Scientist: The target is a 2Fe-2S ferredoxin-type domain-containing protein from Mediophyceae, with this sequence: MLTLAYFTHGSSSMFTGLSSAEATDPGAEAETVPIIYVDPLGKEHEVQAEIGKNLLDVAHDNDIELEGACGGELACATCHLVFEKEVYDTLPEKLDEEDDMLDLAFELTDTSRLGCQICVREDFAGIKVRIPDDGM

The starting design is a 72-residue minibinder: SYRMRRIIHQGLEVHAMLPKRFRKPMVRAMKRYKRRGEKRPLIRYSQWLIRNGNFSRRNIRKIRRLIRMLRQ

Computed backbone of the complex, before any changes:
């Protein structure tokens, strides 16, 4: 409510316009945390990851090569990511469909998930996720 | 092996175009192929899809490609 009275100005200046609230809300800035994607060659790519976005969308928004051929519909395994154990143990339970797709993935590990199913949390700051080398 | 990877990727392309009711048997056949090298369940289910799935010509070609890859 603070700035909202900017319009009036009758003269205008500042705070005008009135009636209601108008307020140019430039959009709340998204809160981000740094996350590191490790590509199949071992190169590390640090990005600012928007909290609440899934890791496939974060990768695509930051030009990280992660395929995601089905767009997160759990019909493929191409957004496969490998997590550190400590992070993995905190992730939400896998859906049966995610298990099915992971079972068809190559280079599966005990800490593998599909990136489209994992949303960024504040406590992901500084984590590394690895993109497995599937030999393609 | 490289050949198995290519076949699984083609199988996932087929899987993605399937109506949901056909997906679980496809997954089961692909898992048997990936785990045990068993080609026949995947070939037979793919042939069944062509006969019973009512797919477009384009999608039938994807299924036939999978069958060809399995038979080579």
């Amino acid at each position: 409510m603070l700035t909202l009275a900017y319009f009036t100005h009758g003269s205008s200046s500042m705070f005008t316009g009135l009636s209601s609230a108008e307020a140019t809300d430039p959009g709340a800035e998204a809160e981000t945390v740094p996350i590191i994607y490790v590509d199949p060659l071992g190169k590390e790519h640090e990005v600012q990851a928007e909290i609440g976005k899934n890791l496939l969308d974060v990768a695509h928004d930051n030009d990280i090569e992660l395929e995601g051929a089905c767009g997160g519909e759990l019909a493929c395994a191409t957004c496969h990511l490998v997590f550190e154990k400590e992070v993995y143990d905190t992730l939400p339970e896998k859906l049966d469909e995610e298990d099915d797709m992971l079972d068809l993935a190559f280079e599966l590990t005990d800490t593998s998930r599909l990136g489209c199913q994992i949303c960024v949390r504040e406590d992901f700051a500084g984590i590394k996720v690895r993109i497995p080398d599937d030999g393609m | 092996s490289y050949r198995m990877r290519r076949i699984i990727h083609q199988g996932l392309e087929v899987h993605a175009m399937l109506p949901k009711r056909f997906r679980k048997p496809m997954v089961r056949a692909m898992k048997r192929y990936k785990r045990r090298g068993e080609k026949r369940p995947l070939i037979r289910y793919s042939q069944w899809l062509i006969r019973n799935g009512n797919f477009s010509r384009r999608n039938i070609r994807k299924i036939r490609r999978l069958i060809r890859m399995l038979r080579q």

Where do they meet?

Colleague: The target offers a helical stretch bearing D100, M101, D103 and L104, flanked by loops that include E67, L74 to T78, A105 to E107 and D133 to M136. From the binder's first helix, R5 pairs with E107 and hydrogen-bonds to the D134 backbone, R5 and I8 rest on F106, H9 meets M136, and H15 lies against A75 and M101. From its second helix, K24, V27, M30, K31 and K34 line the stretch from D100 to F106. All structures and binding effects here come from a computer model, with nothing measured.

Scientist: What does K34->V do in the binder's second helix?

Colleague: Predicted affinity is much lower. K34 hydrogen-bonds to the backbone of the target's D103 and A105 while lying against L104 and F106. Valine only grazes L104. It lacks both the reach and the amino group, which probably explains the loss.

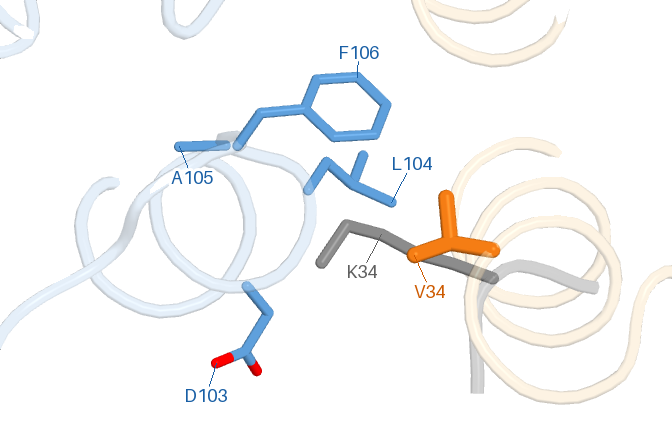
K34->V beside target D103, L104, A105 and F106, with the old side chain gray, the new one orange and target residues blue. These views use one predicted model apiece and draw its polar contacts as dashes; the description keeps to bonds found in a majority of the models.

Scientist: And L12->I in the first helix?

Colleague: The score is essentially unchanged, so leucine stays. L12 brushes the target's A75, M101 and L104, whereas isoleucine settles against C76, and binder K31 loses its packing on L104. It looks like an even trade.

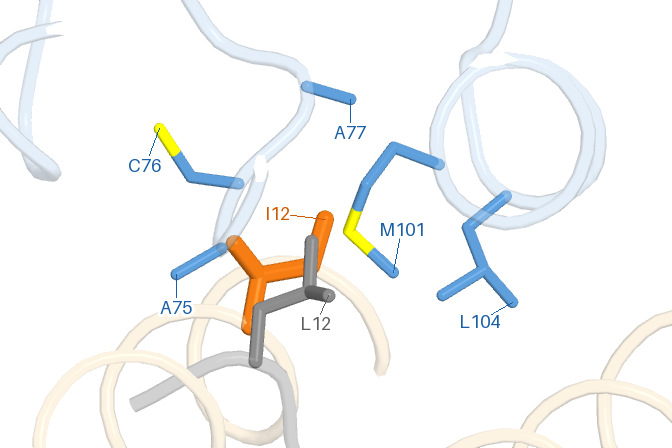
L12->I near target A75, C76, M101 and L104.

Scientist: How about R5->E + K31->I?

Colleague: The pair is strongly disfavored by the calculation. R5 forms a salt bridge with target E107, and K31 does so with D100 and D103. The mutant has no reliable placement on the target. Removing positive charges and adding a negative one plausibly hurts on this acidic surface, but the blame can't be divided.

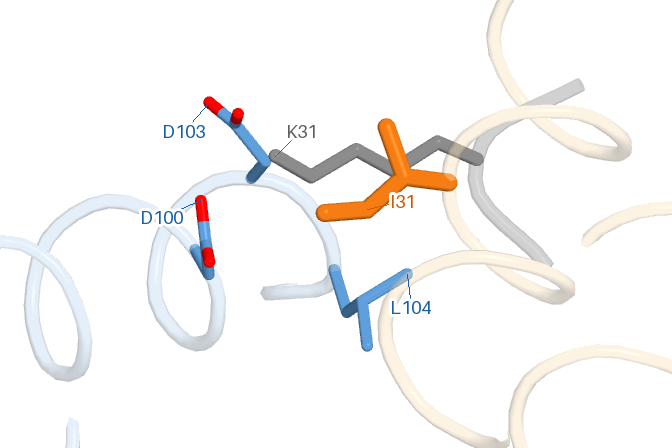
K31->I with target D100, D103 and L104.

Scientist: What comes of H9->W + K24->R + V27->F?

Colleague: That design is inferior by the score. Tryptophan extends position 9 from the target's M136 to E67, T78 and D134, and phenylalanine extends position 27 from D100 to M101 and L104. R24 keeps the D100 salt bridge, and binder R23 gains one with E73. However, K31 loses its D100 bridge and its L104 packing. The added bulk may unsettle that lysine, though no single mutation is isolated.

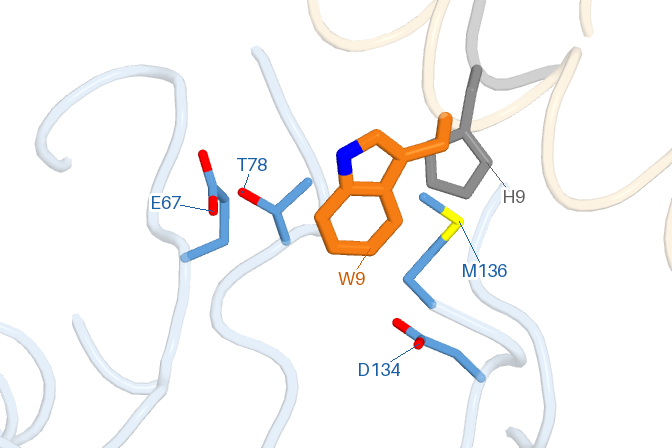
H9->W among target E67, T78, D134 and M136.

Scientist: What about H15->F in the first helix?

Colleague: Predicted affinity is higher, and this becomes the working design. Histidine hydrogen-bonds to the backbone of target A75 and lies against A75 and M101. Phenylalanine gives up the bond but keeps both neighbors. An alanine and a methionine make a greasy patch, which seems to suit a nonpolar ring better.

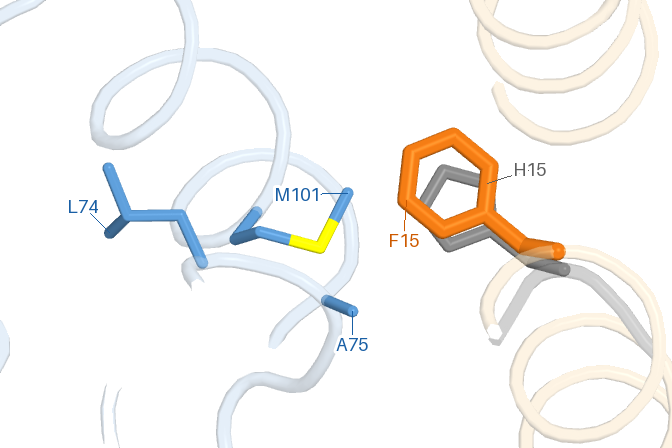
H15->F beside target L74, A75 and M101.

Scientist: And next door, A16->L?

Colleague: The calculation disfavors it heavily against the working design. Alanine just skims target A75. Leucine reaches A69 and C70, but binder L12 loses the packing on M101 that it has in the working design. The larger side chain may wedge the helix away from that patch.

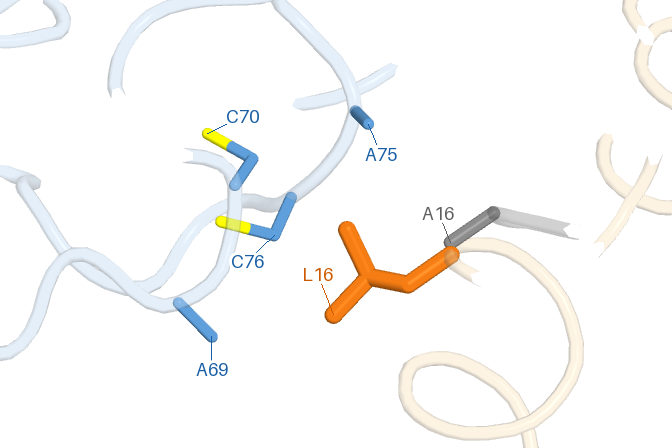
A16->L near target A69, C70, A75 and C76.

Scientist: How does M4->F + I8->V fare?

Colleague: Predicted affinity is lower. Both positions face the target's F106 from the first helix. F4 packs against it where methionine hardly does, and V8 keeps the contact isoleucine makes. L12 again comes off M101, hinting at a shifted helix, but the contacts don't show which mutation is responsible.

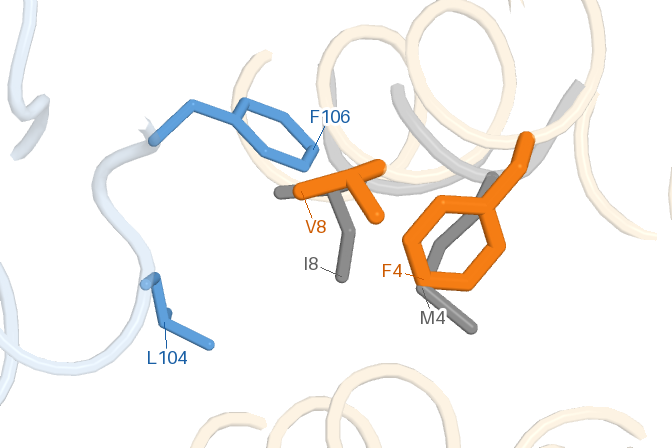
M4->F + I8->V with target L104 and F106.

Scientist: What happens with K34->Y?

Colleague: It is far inferior by the score. Lysine bonds to the target backbone around D103 and A105, and with tyrosine the model finds no dependable arrangement of the complex. Taken with valine, this suggests that the position needs a slender, flexible chain with a charged tip, which neither replacement supplies.

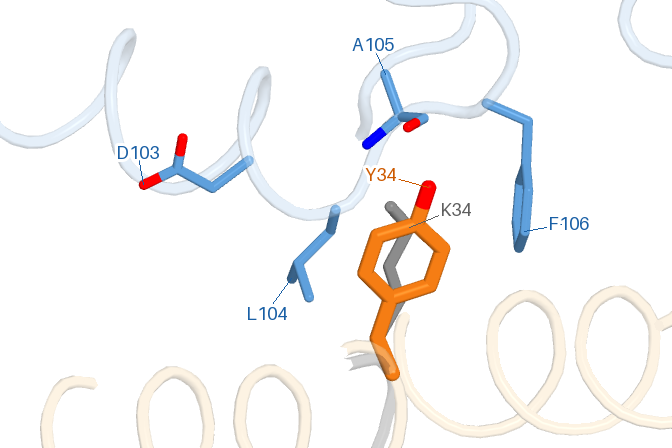
K34->Y, laid onto the earlier design's pose, beside target D103, L104, A105 and F106.

Scientist: And R6->V + F15->W + M30->Q?

Colleague: Predicted affinity is much lower. In the working design R6 rests on the target's M136, F15 on A75 and M101, and M30 on L104. The mutant's position is too uncertain to read contacts from. Tryptophan could be too large, glutamine too polar or valine too short, and this design can't distinguish among those possibilities.

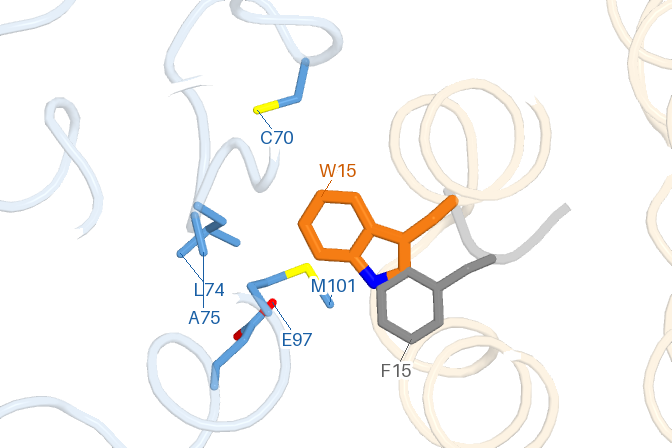
F15->W among target C70, L74, A75, E97 and M101.

Scientist: What does F15->L give?

Colleague: It is disfavored by the calculation. Leucine keeps the target's M101 but lets go of A75. Binder L12 also loses M101, while H9 gains a hydrogen bond to D134. Being nonpolar is apparently insufficient here, and the broad phenyl ring probably spans the patch better.

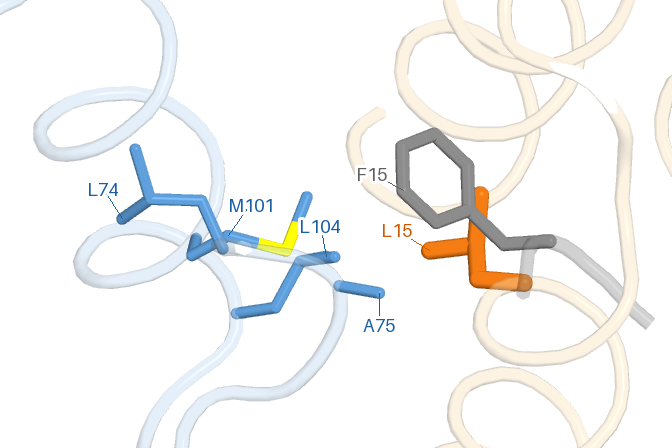
F15->L near target L74, A75, M101 and L104.

Scientist: How about H9->R + M30->L?

Colleague: This is superior by the score, so both mutations join F15 in the working design. Arginine exchanges histidine's packing on target M136 for a salt bridge with E67. On the second helix, leucine sits against L104 as methionine does. The new charge pair or a snugger nonpolar fit could account for the gain.

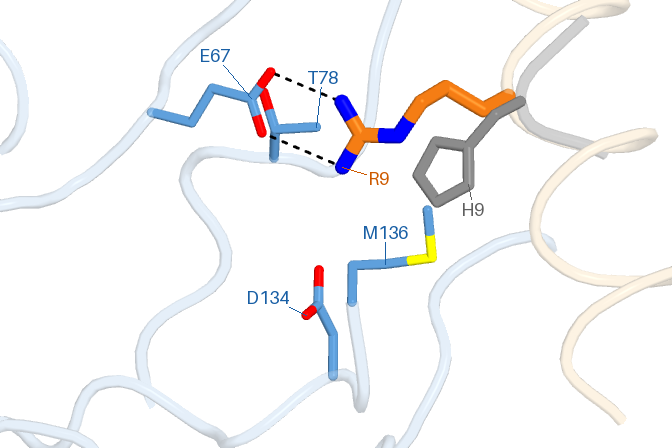
H9->R with target E67, T78, D134 and M136.

Scientist: What about R9->H + L12->F + R28->Q?

Colleague: Predicted affinity is higher, making this the working design. Position 9 gives up the target's E67 and returns to M136, which binder R5 stops touching. L12 by now lies on M101 and L104, and phenylalanine keeps those while adding C76, A77 and T78. Position 28, on the second helix, has no lasting target contact either way. A ring linking the target's loop and helix is the likeliest explanation, although the mutations arrive together.

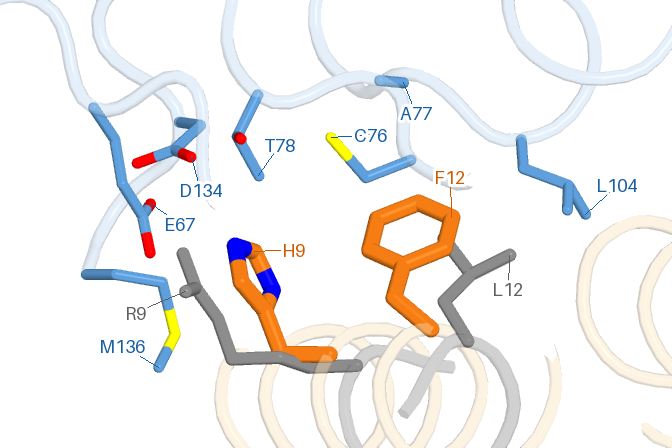
L12->F + R9->H among target E67, C76, A77, T78, L104, D134 and M136.

Scientist: And F12->M by itself?

Colleague: The result is inferior by the score. Methionine retains the target's C76, A77 and L104 but loses T78 and M101, and binder K31 slips off L104. A thin, flexible chain seems to fill this space less well than the ring.

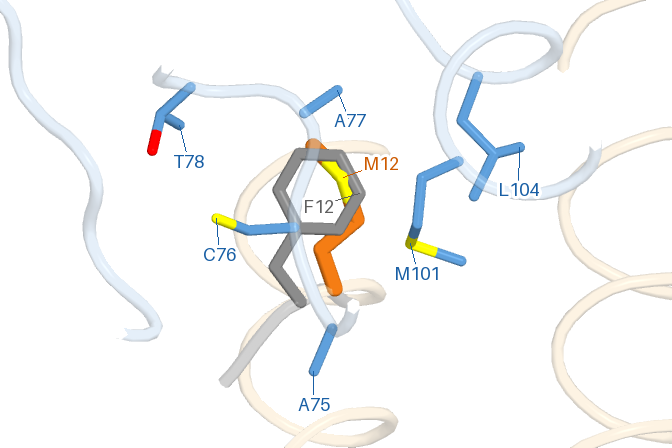
F12->M beside target C76, A77, T78, M101 and L104.

Scientist: What is the effect of K31->N?

Colleague: Predicted affinity is far lower. K31 lies along the target's D100, D103 and L104 and forms salt bridges with both aspartates. With short, neutral asparagine, the model cannot place the binder with confidence. This mutation stands alone, so the lysine itself matters, presumably for its charge and reach.

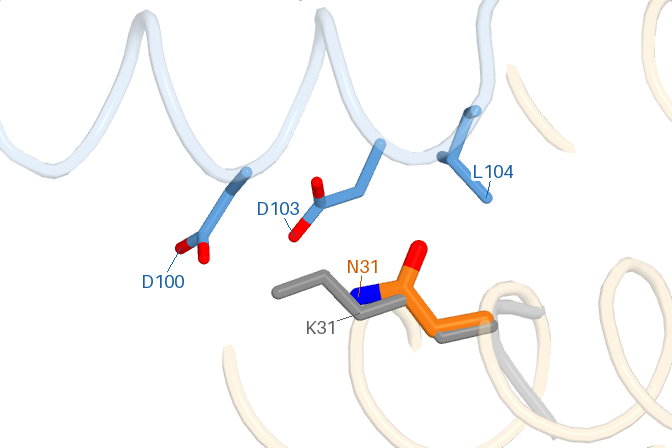
K31->N, laid onto the earlier design's pose, with target D100, D103 and L104.

Scientist: How does F12->L + F15->H turn out?

Colleague: The calculation strongly disfavors it. Both positions revert to their starting residues. L12 holds only the target's M101, losing C76 to T78 and L104. H15 keeps A75 and M101 and regains the backbone hydrogen bond to A75, which appears to be poor compensation for the missing phenyl rings.

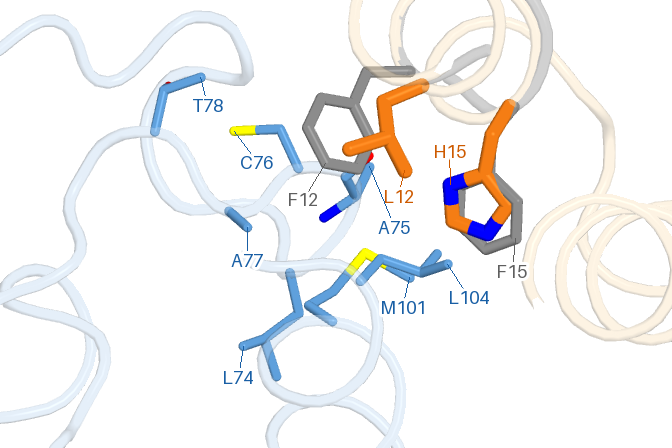
F12->L + F15->H near target A75, C76, A77, T78, M101 and L104.

Scientist: And F12->L + L30->V?

Colleague: By the score, it is greatly inferior. L12 keeps the target's M101 and L104 but leaves C76, A77 and T78. V30 still meets L104, and binder R5 loses its packing on D134. Shrinking both side chains probably loosens the nonpolar center of the interface, though valine's share is unknown.

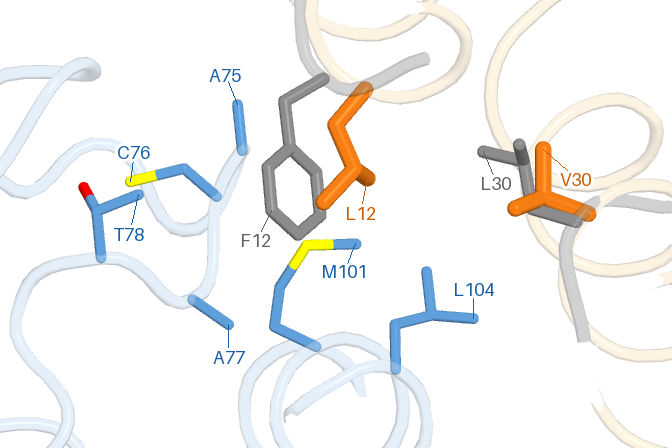
F12->L + L30->V with target C76, A77, T78, M101 and L104.

Scientist: What does F12->V do?

Colleague: Predicted affinity is lower. Valine touches only the target's C76, giving up A77, T78, M101 and L104, while binder R5 picks up M136. Like methionine, it seems unable to cover both the loop and the helix as phenylalanine does.

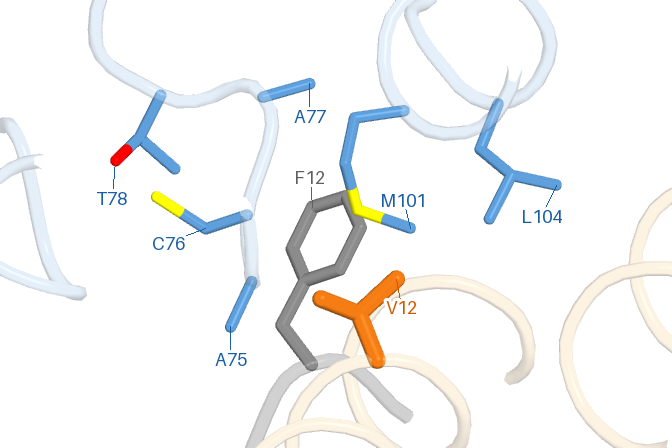
F12->V beside target C76, A77, T78, M101 and L104.

Scientist: Which design is best overall?

Colleague: The one carrying L12->F + H15->F + R28->Q + M30->L, with histidine back at position 9. It is far superior to the start by the score, and its interface is modelled with confidence. Its sequence is: SYRMRRIIHQGFEVFAMLPKRFRKPMVQALKRYKRRGEKRPLIRYSQWLIRNGNFSRRNIRKIRRLIRMLRQ

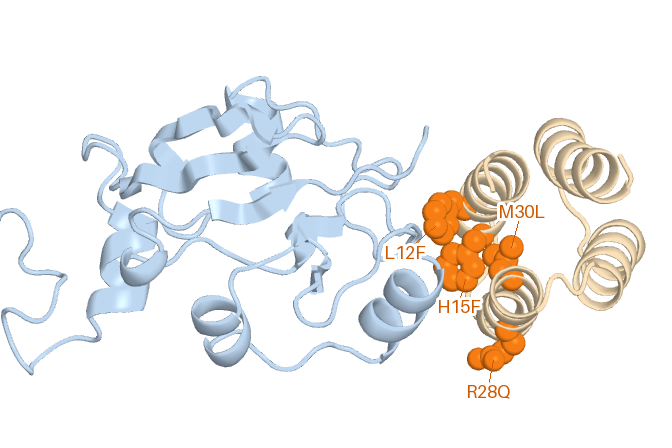
The whole final complex, with the target pale blue, the binder pale orange and the side chains that differ from the start as orange spheres.

Scientist: So what does this target want from a binder?

Colleague: The predictions favor a nonpolar center bordered by positive charges. Phenylalanine at binder position 12 links the target's C76 to T78 loop with M101 and L104, and phenylalanine at 15 covers A75 and M101. Around them, L30 meets L104, while M4 and I8 rest on F106, though their individual contributions are untested.

At the border, the calculation favors lysine at 31, pairing with D100 and D103, and at 34, reaching the A105 backbone. R5 and K24 add salt bridges to E107 and D100, but neither is changed alone. Position 9 appears to accept histidine or arginine, and there is no separate evidence that Q28 helps.

The predictions argue against replacing K31 or K34 with neutral residues, putting smaller side chains in place of either phenylalanine, or enlarging A16 to leucine. Extra contacts are no guarantee of higher predicted affinity, especially when existing ones are lost along the way.